How does a small helical protein hold a surface that is partly oily and partly polar? The target, a PAS domain-containing protein from Alphaproteobacteria, presents leucine, isoleucine and phenylalanine side chains among charged groups and stretches of backbone. A binder has to cover the hydrocarbon while giving partners to any polar atoms it takes out of water.

Target sequence: MSLRVYSGQAELTRVQFMGTNGFVVGTDTPLIRLYNAWENRRIRGLLPEREVLLTDTVLGQVIGFMHLVDVRADDPDRFVFESYGFRAKVAKAANFTGRRLAEIPSPGYRSFVRDSYAMVKASGTAVLSHIATTHLDYTGTYHRLVYPLTDNGRDVTHLAVAVCHPN

Starting binder: LYKPETEEEKAESKKKIKEITRLALKELARRGIKVNDEDIYGLADEVYYLKKNSGKGEVDVKEVAEFVVKVTPAFLNNKLF

Folding the sequences together gives this model.
């Protein structure tokens, strides 16, 4: 499976698609290992419960390195960073704990985040992306895994968002 | 749905997070695990809100501190980021 890149203006991002079948070309292996750890926590093909972050020894160790996003709102602009991972910052000054996606100041970056989170919520399928962006005080590239979680055993209610700088 | 904290709730949360941090740092020191205090505050803050927002009642400061201690060795060796 080849790397798919979406790019544009200085605030646009490149996207590396990763569906349920997965792919690995030039992709950071830590995020693939994390994806597999969540896939191993599915129950009969259902999404892993949000609570595994606090009850599972393997998944609990990524706390600090990921955001948790409440996506129960119908409007993606109203998704909330329930917890903003202090080691998962793309921009050093940003702390969006308790803030909505609509509060992201950069319009291009806000639209990208909104659309990619909405896509994962709608599909129930994790996405691994290669992103090039300018946002706040950061200009550079990174890899991002967005993984769907449930708190009611049925719906996508939360997203886990993990980032890794390419090395 | 997510419910924003009031200013009074934020103050109470900060008080609990500081106590969690104090308890975790004490136990880590007892175990001889060297840490950056600000990293432990960051872990305490994130675990606190993960627990608080699960909706399972009031956050137990000792329980969260124990979890922070439990995950600290893996956090120090984490190669994801």
């Amino acid at each position: 499976m080849s790397l798919r890149v979406y790019s544009g203006q200085a605030e646009l991002t490149r996207v590396q698609f990763m569906g349920t079948n997965g792919f690995v070309v030039g992709t950071d292996t830590p995020l693939i290992r994390l994806y597999n750890a969540w896939e191993n926590r599915r129950i009969r093909g259902l999404l892993p419960e949000r609570e595994v972050l606090l009850t599972d020894t393997v998944l609990g160790q990524v706390i600090g390195f990921m955001h948790l996003v409440d996506v129960r709102a119908d409007d993606p602009d109203r998704f909330v960073f329930e917890s903003y991972g202090f080691r998962a910052k793309v921009a050093k000054a940003a702390n969006f704990t308790g803030r909505r996606l609509a509060e992201i100041p950069s319009p291009g970056y806000r639209s990208f985040v909104r659309d990619s989170y909405a896509m994962v919520k709608a599909s129930g399928t994790a996405v691994l992306s290669h992103i090039a962006t300018t946002h706040l005080d950061y200009t550079g590239t990174y890899h991002r895994l967005v993984y769907p979680l449930t708190d009611n055993g049925r719906d996508v209610t939360h997203l886990a968002v993990a980032v890794c700088h390419p090395n | 749905l997510y419910k924003p904290e009031t200013e009074e709730e934020k103050a109470e949360s900060k008080k609990k997070i500081k106590e969690i941090t104090r308890l975790a740092l004490k136990e880590l020191a007892r175990r001889g695990i060297k840490v950056n205090d600000e990293d432990i505050y960051g872990l305490a803050d994130e675990v606190y809100y993960l627990k608080k927002n699960s909706g399972k009642g009031e956050v137990d400061v000792k329980e969260v501190a124990e979890f922070v201690v439990k995950v600290t060795p893996a956090f120090l060796n984490n190669k994801l980021f």

All structures and outcomes here are computed, not measured, so the predicted effects on binding may be mistaken. Each trial mutates the best binder so far, called the reference.

## Trial 1: Position 50

What does moving a branch point do, with Leu50Ile in the binder's second helix?

Prediction: The variant scores above the starting design and becomes the reference. Like leucine, isoleucine packs against target Leu54 and Ile63 and keeps a backbone hydrogen bond to target Arg50, though it leaves target Leu68. Binder Tyr49 reaches target Thr97, while other contacts lapse. Isoleucine may fit this hydrophobic patch better, but the contacts give no clear reason.

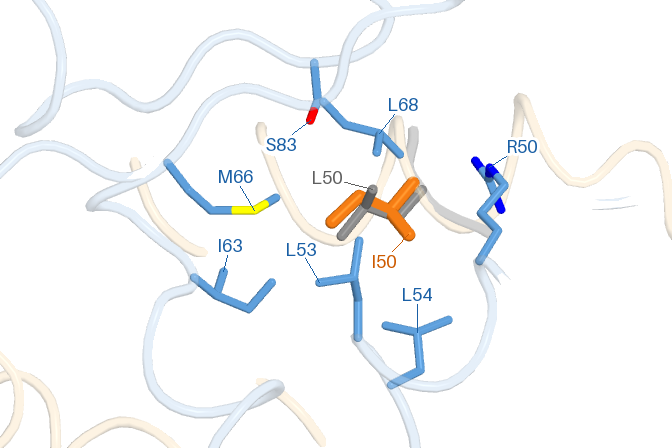
Leu50Ile near target Leu54, Ile63 and Leu68, with the old side chain gray, the new one orange and target residues blue. These views use one predicted model apiece and draw its polar contacts as dashes; the text goes by what most predictions agree on, which may be fewer bonds.

## Trial 2: Position 75

In the third helix, how does Phe75Leu fare?

Prediction: It scores below the reference. Phenylalanine spans target Phe65, Phe86 and Arg87, whereas leucine touches only Phe65. A broad ring probably suits these aromatic and arginine neighbours better than a short, branched chain.

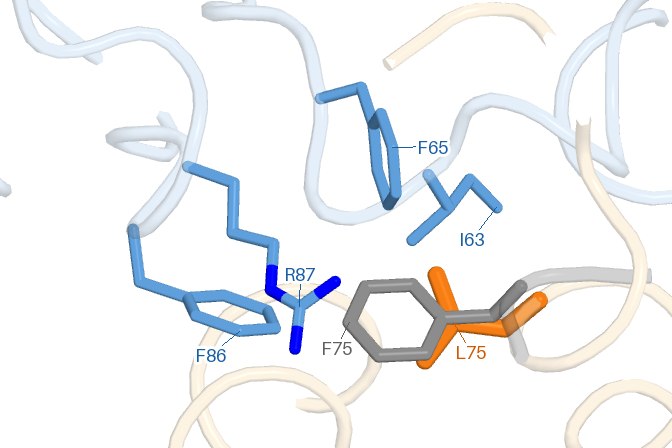
Phe75Leu with target Phe65, Phe86 and Arg87.

## Trial 3: Position 67

What follows when Phe67Gln exchanges a ring for an amide in the same helix?

Prediction: The design scores far below the reference, and no reliable bound arrangement emerges. The ring rests on target Leu54 and Ile63. Their side chains offer an amide no hydrogen bonds, so lost hydrophobic cover is a likely cause.

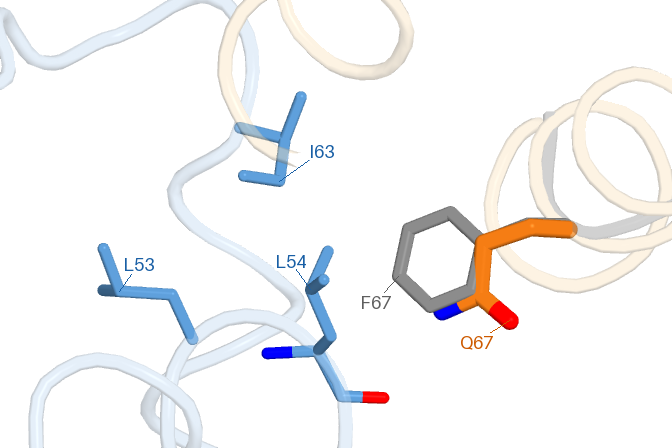
Phe67Gln laid onto the earlier design's pose, beside target Leu54 and Ile63.

## Trial 4: Position 39

Does charge matter in the second helix, where Asp39Gln makes a side chain neutral and longer?

Prediction: This variant scores below the reference. Aspartate forms a salt bridge with target Arg87 and lies against target Phe86; glutamine only grazes them. The lost charge pairing plausibly accounts for the drop.

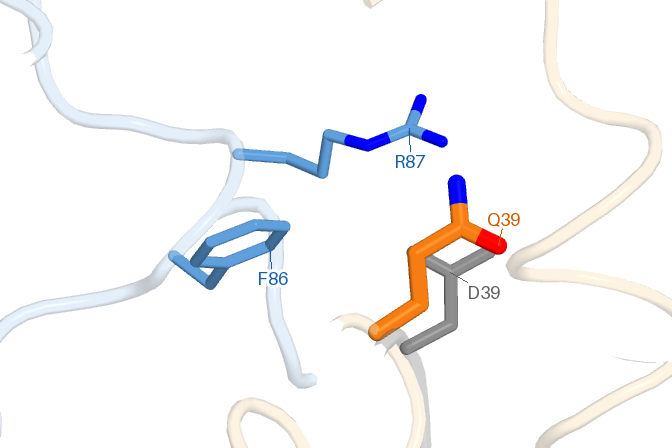
Asp39Gln with target Phe86 and Arg87.

## Trial 5: Positions 47 and 53

What happens when Val47Leu and Asn53Tyr enlarge two side chains of the second helix?

Prediction: Together they score far below the reference. Leucine keeps valine's contact with target Ile63. Tyrosine still lies against target Glu82 but lacks asparagine's hydrogen bond to its backbone. That loss or the added bulk could be responsible, and the two mutations cannot be separated.

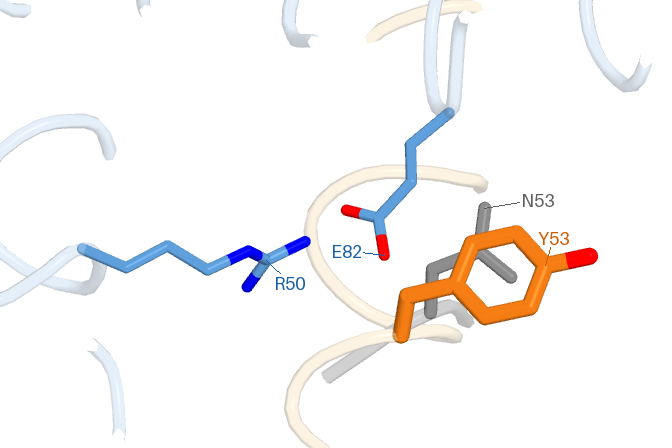
Asn53Tyr with target Arg50 and Glu82.

## Trial 6: Position 50

How does the site respond to a long, positive side chain, introduced by Ile50Arg?

Prediction: The result scores far below the reference. The arginine gives up target Leu54 and Ile63, along with the backbone hydrogen bond to target Arg50, and meets target Leu59 and Ser83 instead. A charge is costly to bury, which may explain its departure from the hydrophobic patch.

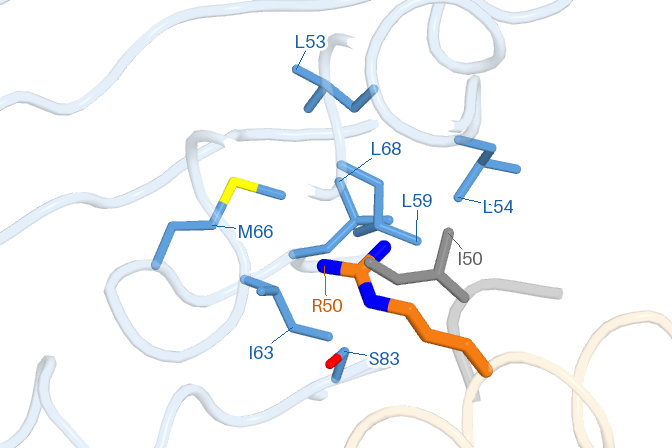
Ile50Arg among target Leu54, Leu59, Ile63 and Ser83.

## Trial 7: Positions 51 and 56

What comes of replacing two lysines, with Lys51Thr in the second helix and Lys56Trp in the following loop?

Prediction: The pair scores far below the reference, with no dependable model of the complex. In the reference, binder Lys51 leans on target Leu54 and binder Lys56 just brushes target Glu51. Lost packing, lost positive charge or tryptophan's bulk might each contribute.

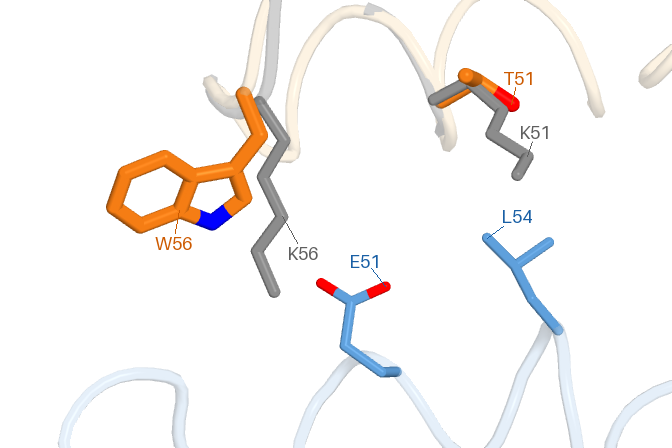
Lys51Thr and Lys56Trp laid onto the earlier design's pose, near target Glu51 and Leu54.

## Trial 8: Position 75

Where does a differently branched chain, Phe75Ile, leave the design?

Prediction: It scores below the reference. Isoleucine retains target Phe65 and adds target Gln61 and Ile63, but misses target Phe86 and Arg87. Leucine misses the same two, which suggests that the ring's reach toward them is what matters.

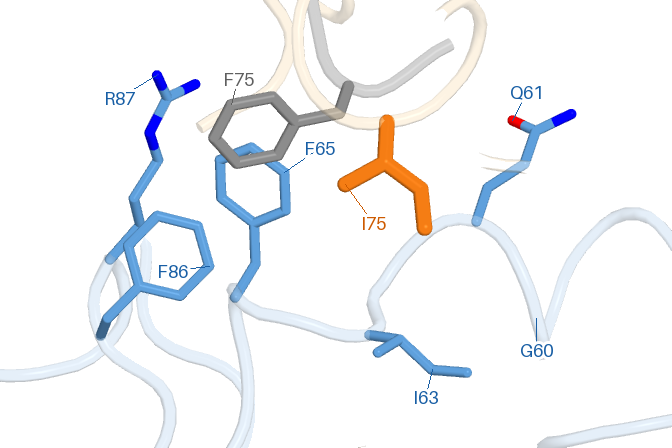
Phe75Ile with target Gln61, Ile63, Phe65, Phe86 and Arg87.

## Trial 9: Positions 1 and 50

What do two new rings do, Leu1Phe at the binder's N-terminus and Ile50Tyr in its second helix?

Prediction: This combination scores far below the reference and yields no trustworthy pose. The original leucine touches target Arg72 and Ala73, and the isoleucine sits against target Leu54 and Ile63. Tyrosine may be too large for that spot, though the terminal mutation could share the blame.

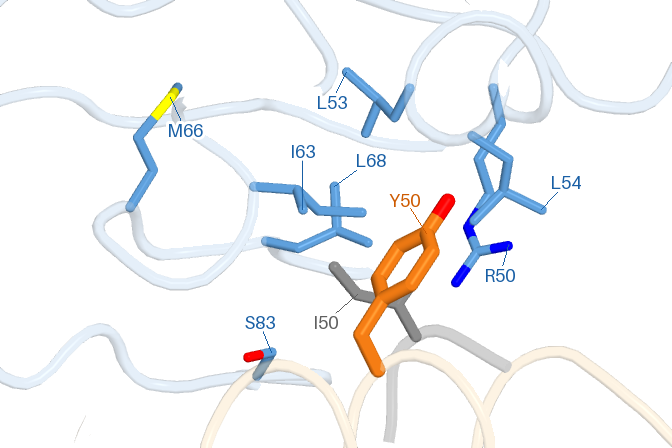
Ile50Tyr with target Arg50, Leu54, Ile63 and Leu68.

## Trial 10: Position 43

How does Leu43Tyr, bringing a ring and a hydroxyl to the second helix, compare?

Prediction: Tyrosine scores below the reference. It keeps leucine's contact with target Ile63 and hydrogen-bonds to the backbone of target Gly60, but loses target Phe86. Binder Phe75 also parts from target Phe86 and Arg87. The new bond apparently does not repay the disturbed packing.

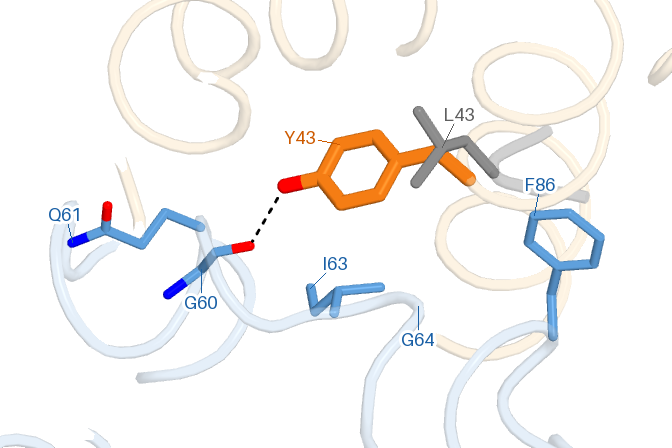
Leu43Tyr with target Gly60, Ile63 and Phe86.

## Trial 11: Positions 1 and 71

What is the joint effect of Leu1Glu at the terminus and Val71Ile in the third helix?

Prediction: The double mutant scores above the reference and takes its place. Glutamate trades leucine's packing on target Arg72 and Ala73 for a salt bridge with target Arg78. Valine scarcely reaches target Gly60, while the larger isoleucine meets target Ile63. Both changes make chemical sense, but neither can be credited alone.

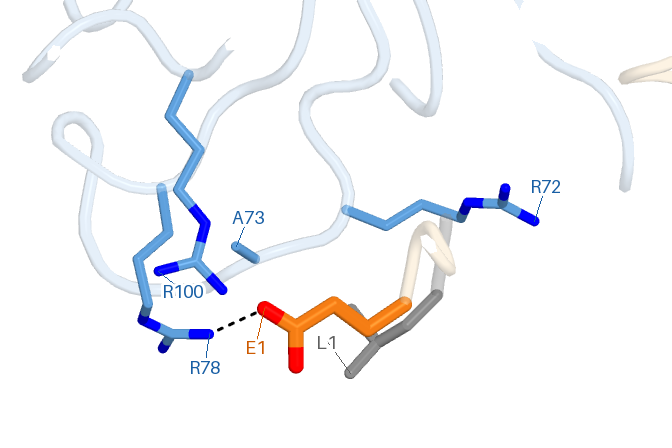
Leu1Glu with target Arg72, Ala73 and Arg78.

## Trial 12: Position 46

In the second helix, what happens when Glu46Asn swaps an acid for a shorter amide?

Prediction: Asparagine scores above the reference, and this design becomes the new reference. Glutamate packs on target Ile63, Met66 and Ser83, and hydrogen-bonds to Ser83 and the backbone of target Gly64 and Gly85. Asparagine lies against Gly85, bonds to the backbone of target Tyr84 and Phe86, and uses its own backbone to bond to Ser83. An amide both donates and accepts hydrogen bonds, so it may match this stretch without burying a charge. The gain comes even though binder Leu43, Phe67 and Ile71 lose contact with target Ile63.

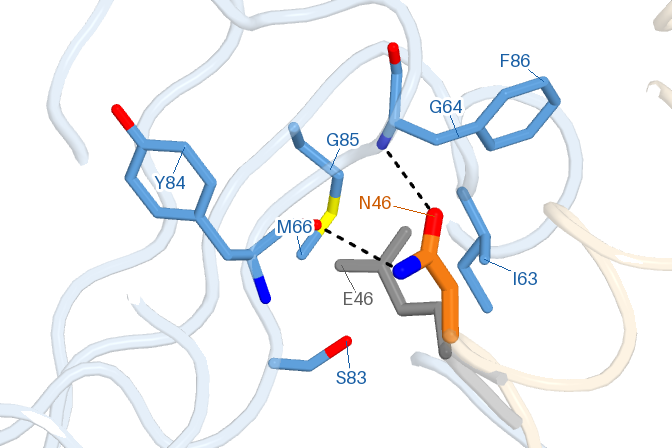
Glu46Asn with target Gly64, Ser83, Tyr84, Gly85 and Phe86.

## Trial 13: Positions 49 and 53

How do Tyr49Gly and Asn53Arg, both in the second helix, fare together?

Prediction: They score below the reference. Tyrosine covers target Ser83 and Thr97, while glycine makes no lasting contact. Arginine touches target Glu82, but forms neither asparagine's hydrogen bond to its backbone nor a salt bridge. Binder Asn46 also loses its bond to Ser83. Either mutation could be responsible, and glycine may additionally loosen the helix.

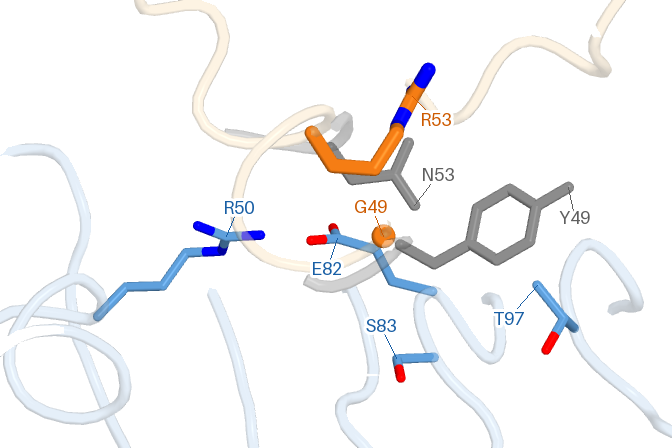
Tyr49Gly and Asn53Arg with target Glu82, Ser83 and Thr97.

## Trial 14: Position 46

What does a large aromatic side chain do here, with Asn46Tyr?

Prediction: The design scores far below the reference. Tyrosine spreads over target Ile63, Gly64, Met66 and Ser83 through Gly85, and hydrogen-bonds to the Met66 backbone. However, the bonds to the target's Tyr84 and Phe86 backbone disappear, and binder Val47 and Ile50 leave Ile63. The ring probably crowds its neighbours, so touching more need not mean fitting better.

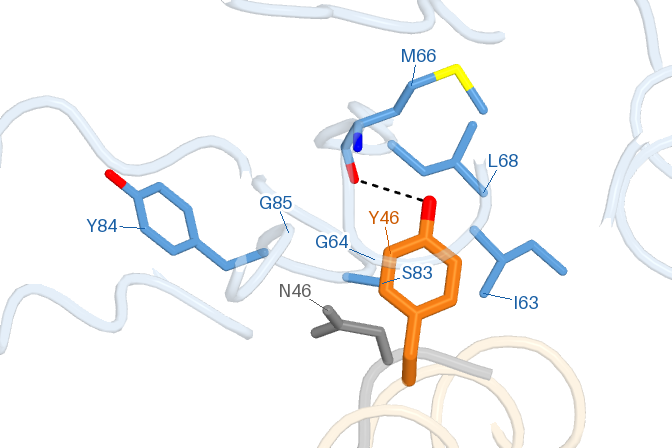
Asn46Tyr with target Ile63, Met66, Ser83, Tyr84 and Gly85.

## Trial 15: Position 81

At the binder's C-terminus, what is the effect of Phe81Val?

Prediction: It scores about level with the reference, which stays unchanged. Phenylalanine contacts target Pro30, Leu31, Val62, Phe65 and Ala162; valine contacts target Leu34 and Val62. Binder Leu80 moves onto Phe65, so a flexible tail may compensate for the missing ring.

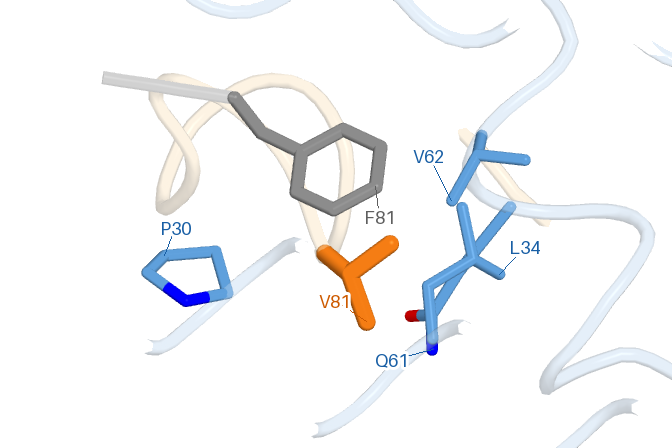
Phe81Val, with the old binder laid onto the new pose, near target Pro30, Leu34 and Val62.

## Trial 16: Position 67

How does a compact amide, Phe67Asn, behave in the third helix?

Prediction: It scores far below the reference. The ring's packing on target Leu54 is gone, and asparagine merely skims target Asp56. Binder Lys51, Lys70 and Ala74 lose contacts too. As with glutamine, a polar group seems a poor substitute for hydrophobic cover.

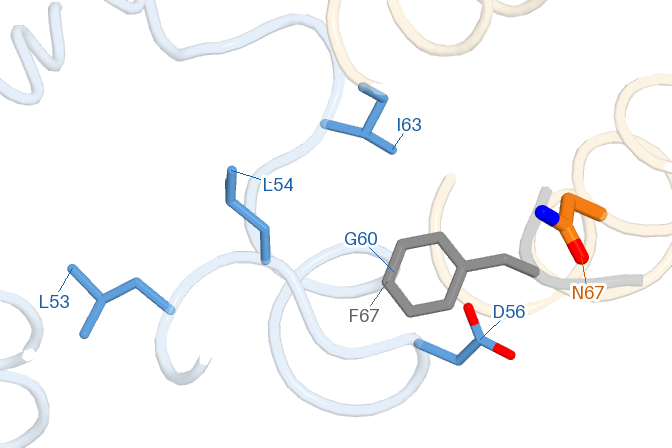
Phe67Asn with target Leu54, Asp56 and Ile63.

## What this target wants

The best design comes from trial 12 and carries Leu1Glu, Glu46Asn, Leu50Ile and Val71Ile. It scores far above the start, with a confidently predicted interface.

Final binder: EYKPETEEEKAESKKKIKEITRLALKELARRGIKVNDEDIYGLADNVYYIKKNSGKGEVDVKEVAEFVVKITPAFLNNKLF

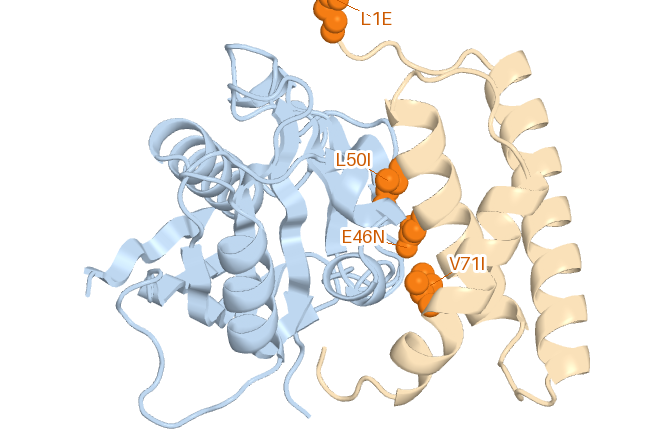
The final complex, with the target pale blue, the binder pale orange and side chains that differ from the start as orange spheres.

The predictions favor hydrophobic cover for target Leu54 and Ile63: isoleucine at binder position 50, with Val47 alongside and Phe67 on Leu54. Around target Phe86 and Arg87, they favor leucine at binder position 43, a negative charge at 39 and an aromatic ring at 75, which also reaches target Phe65.

Along the target's Ser83 to Phe86 stretch, they favor a small amide at binder position 46. Binder Tyr49, Lys51, Asn53 and Lys56 seem worth keeping, although they are tested only in pairs. Binder Glu1 and Ile71 are likewise supported only jointly, and the Glu1 salt bridge does not persist in the final model. Position 81 tolerates valine.

The predictions argue against polar amides at binder position 67, arginine at 50, tyrosine at 43 or 46, and branched aliphatic replacements at 75.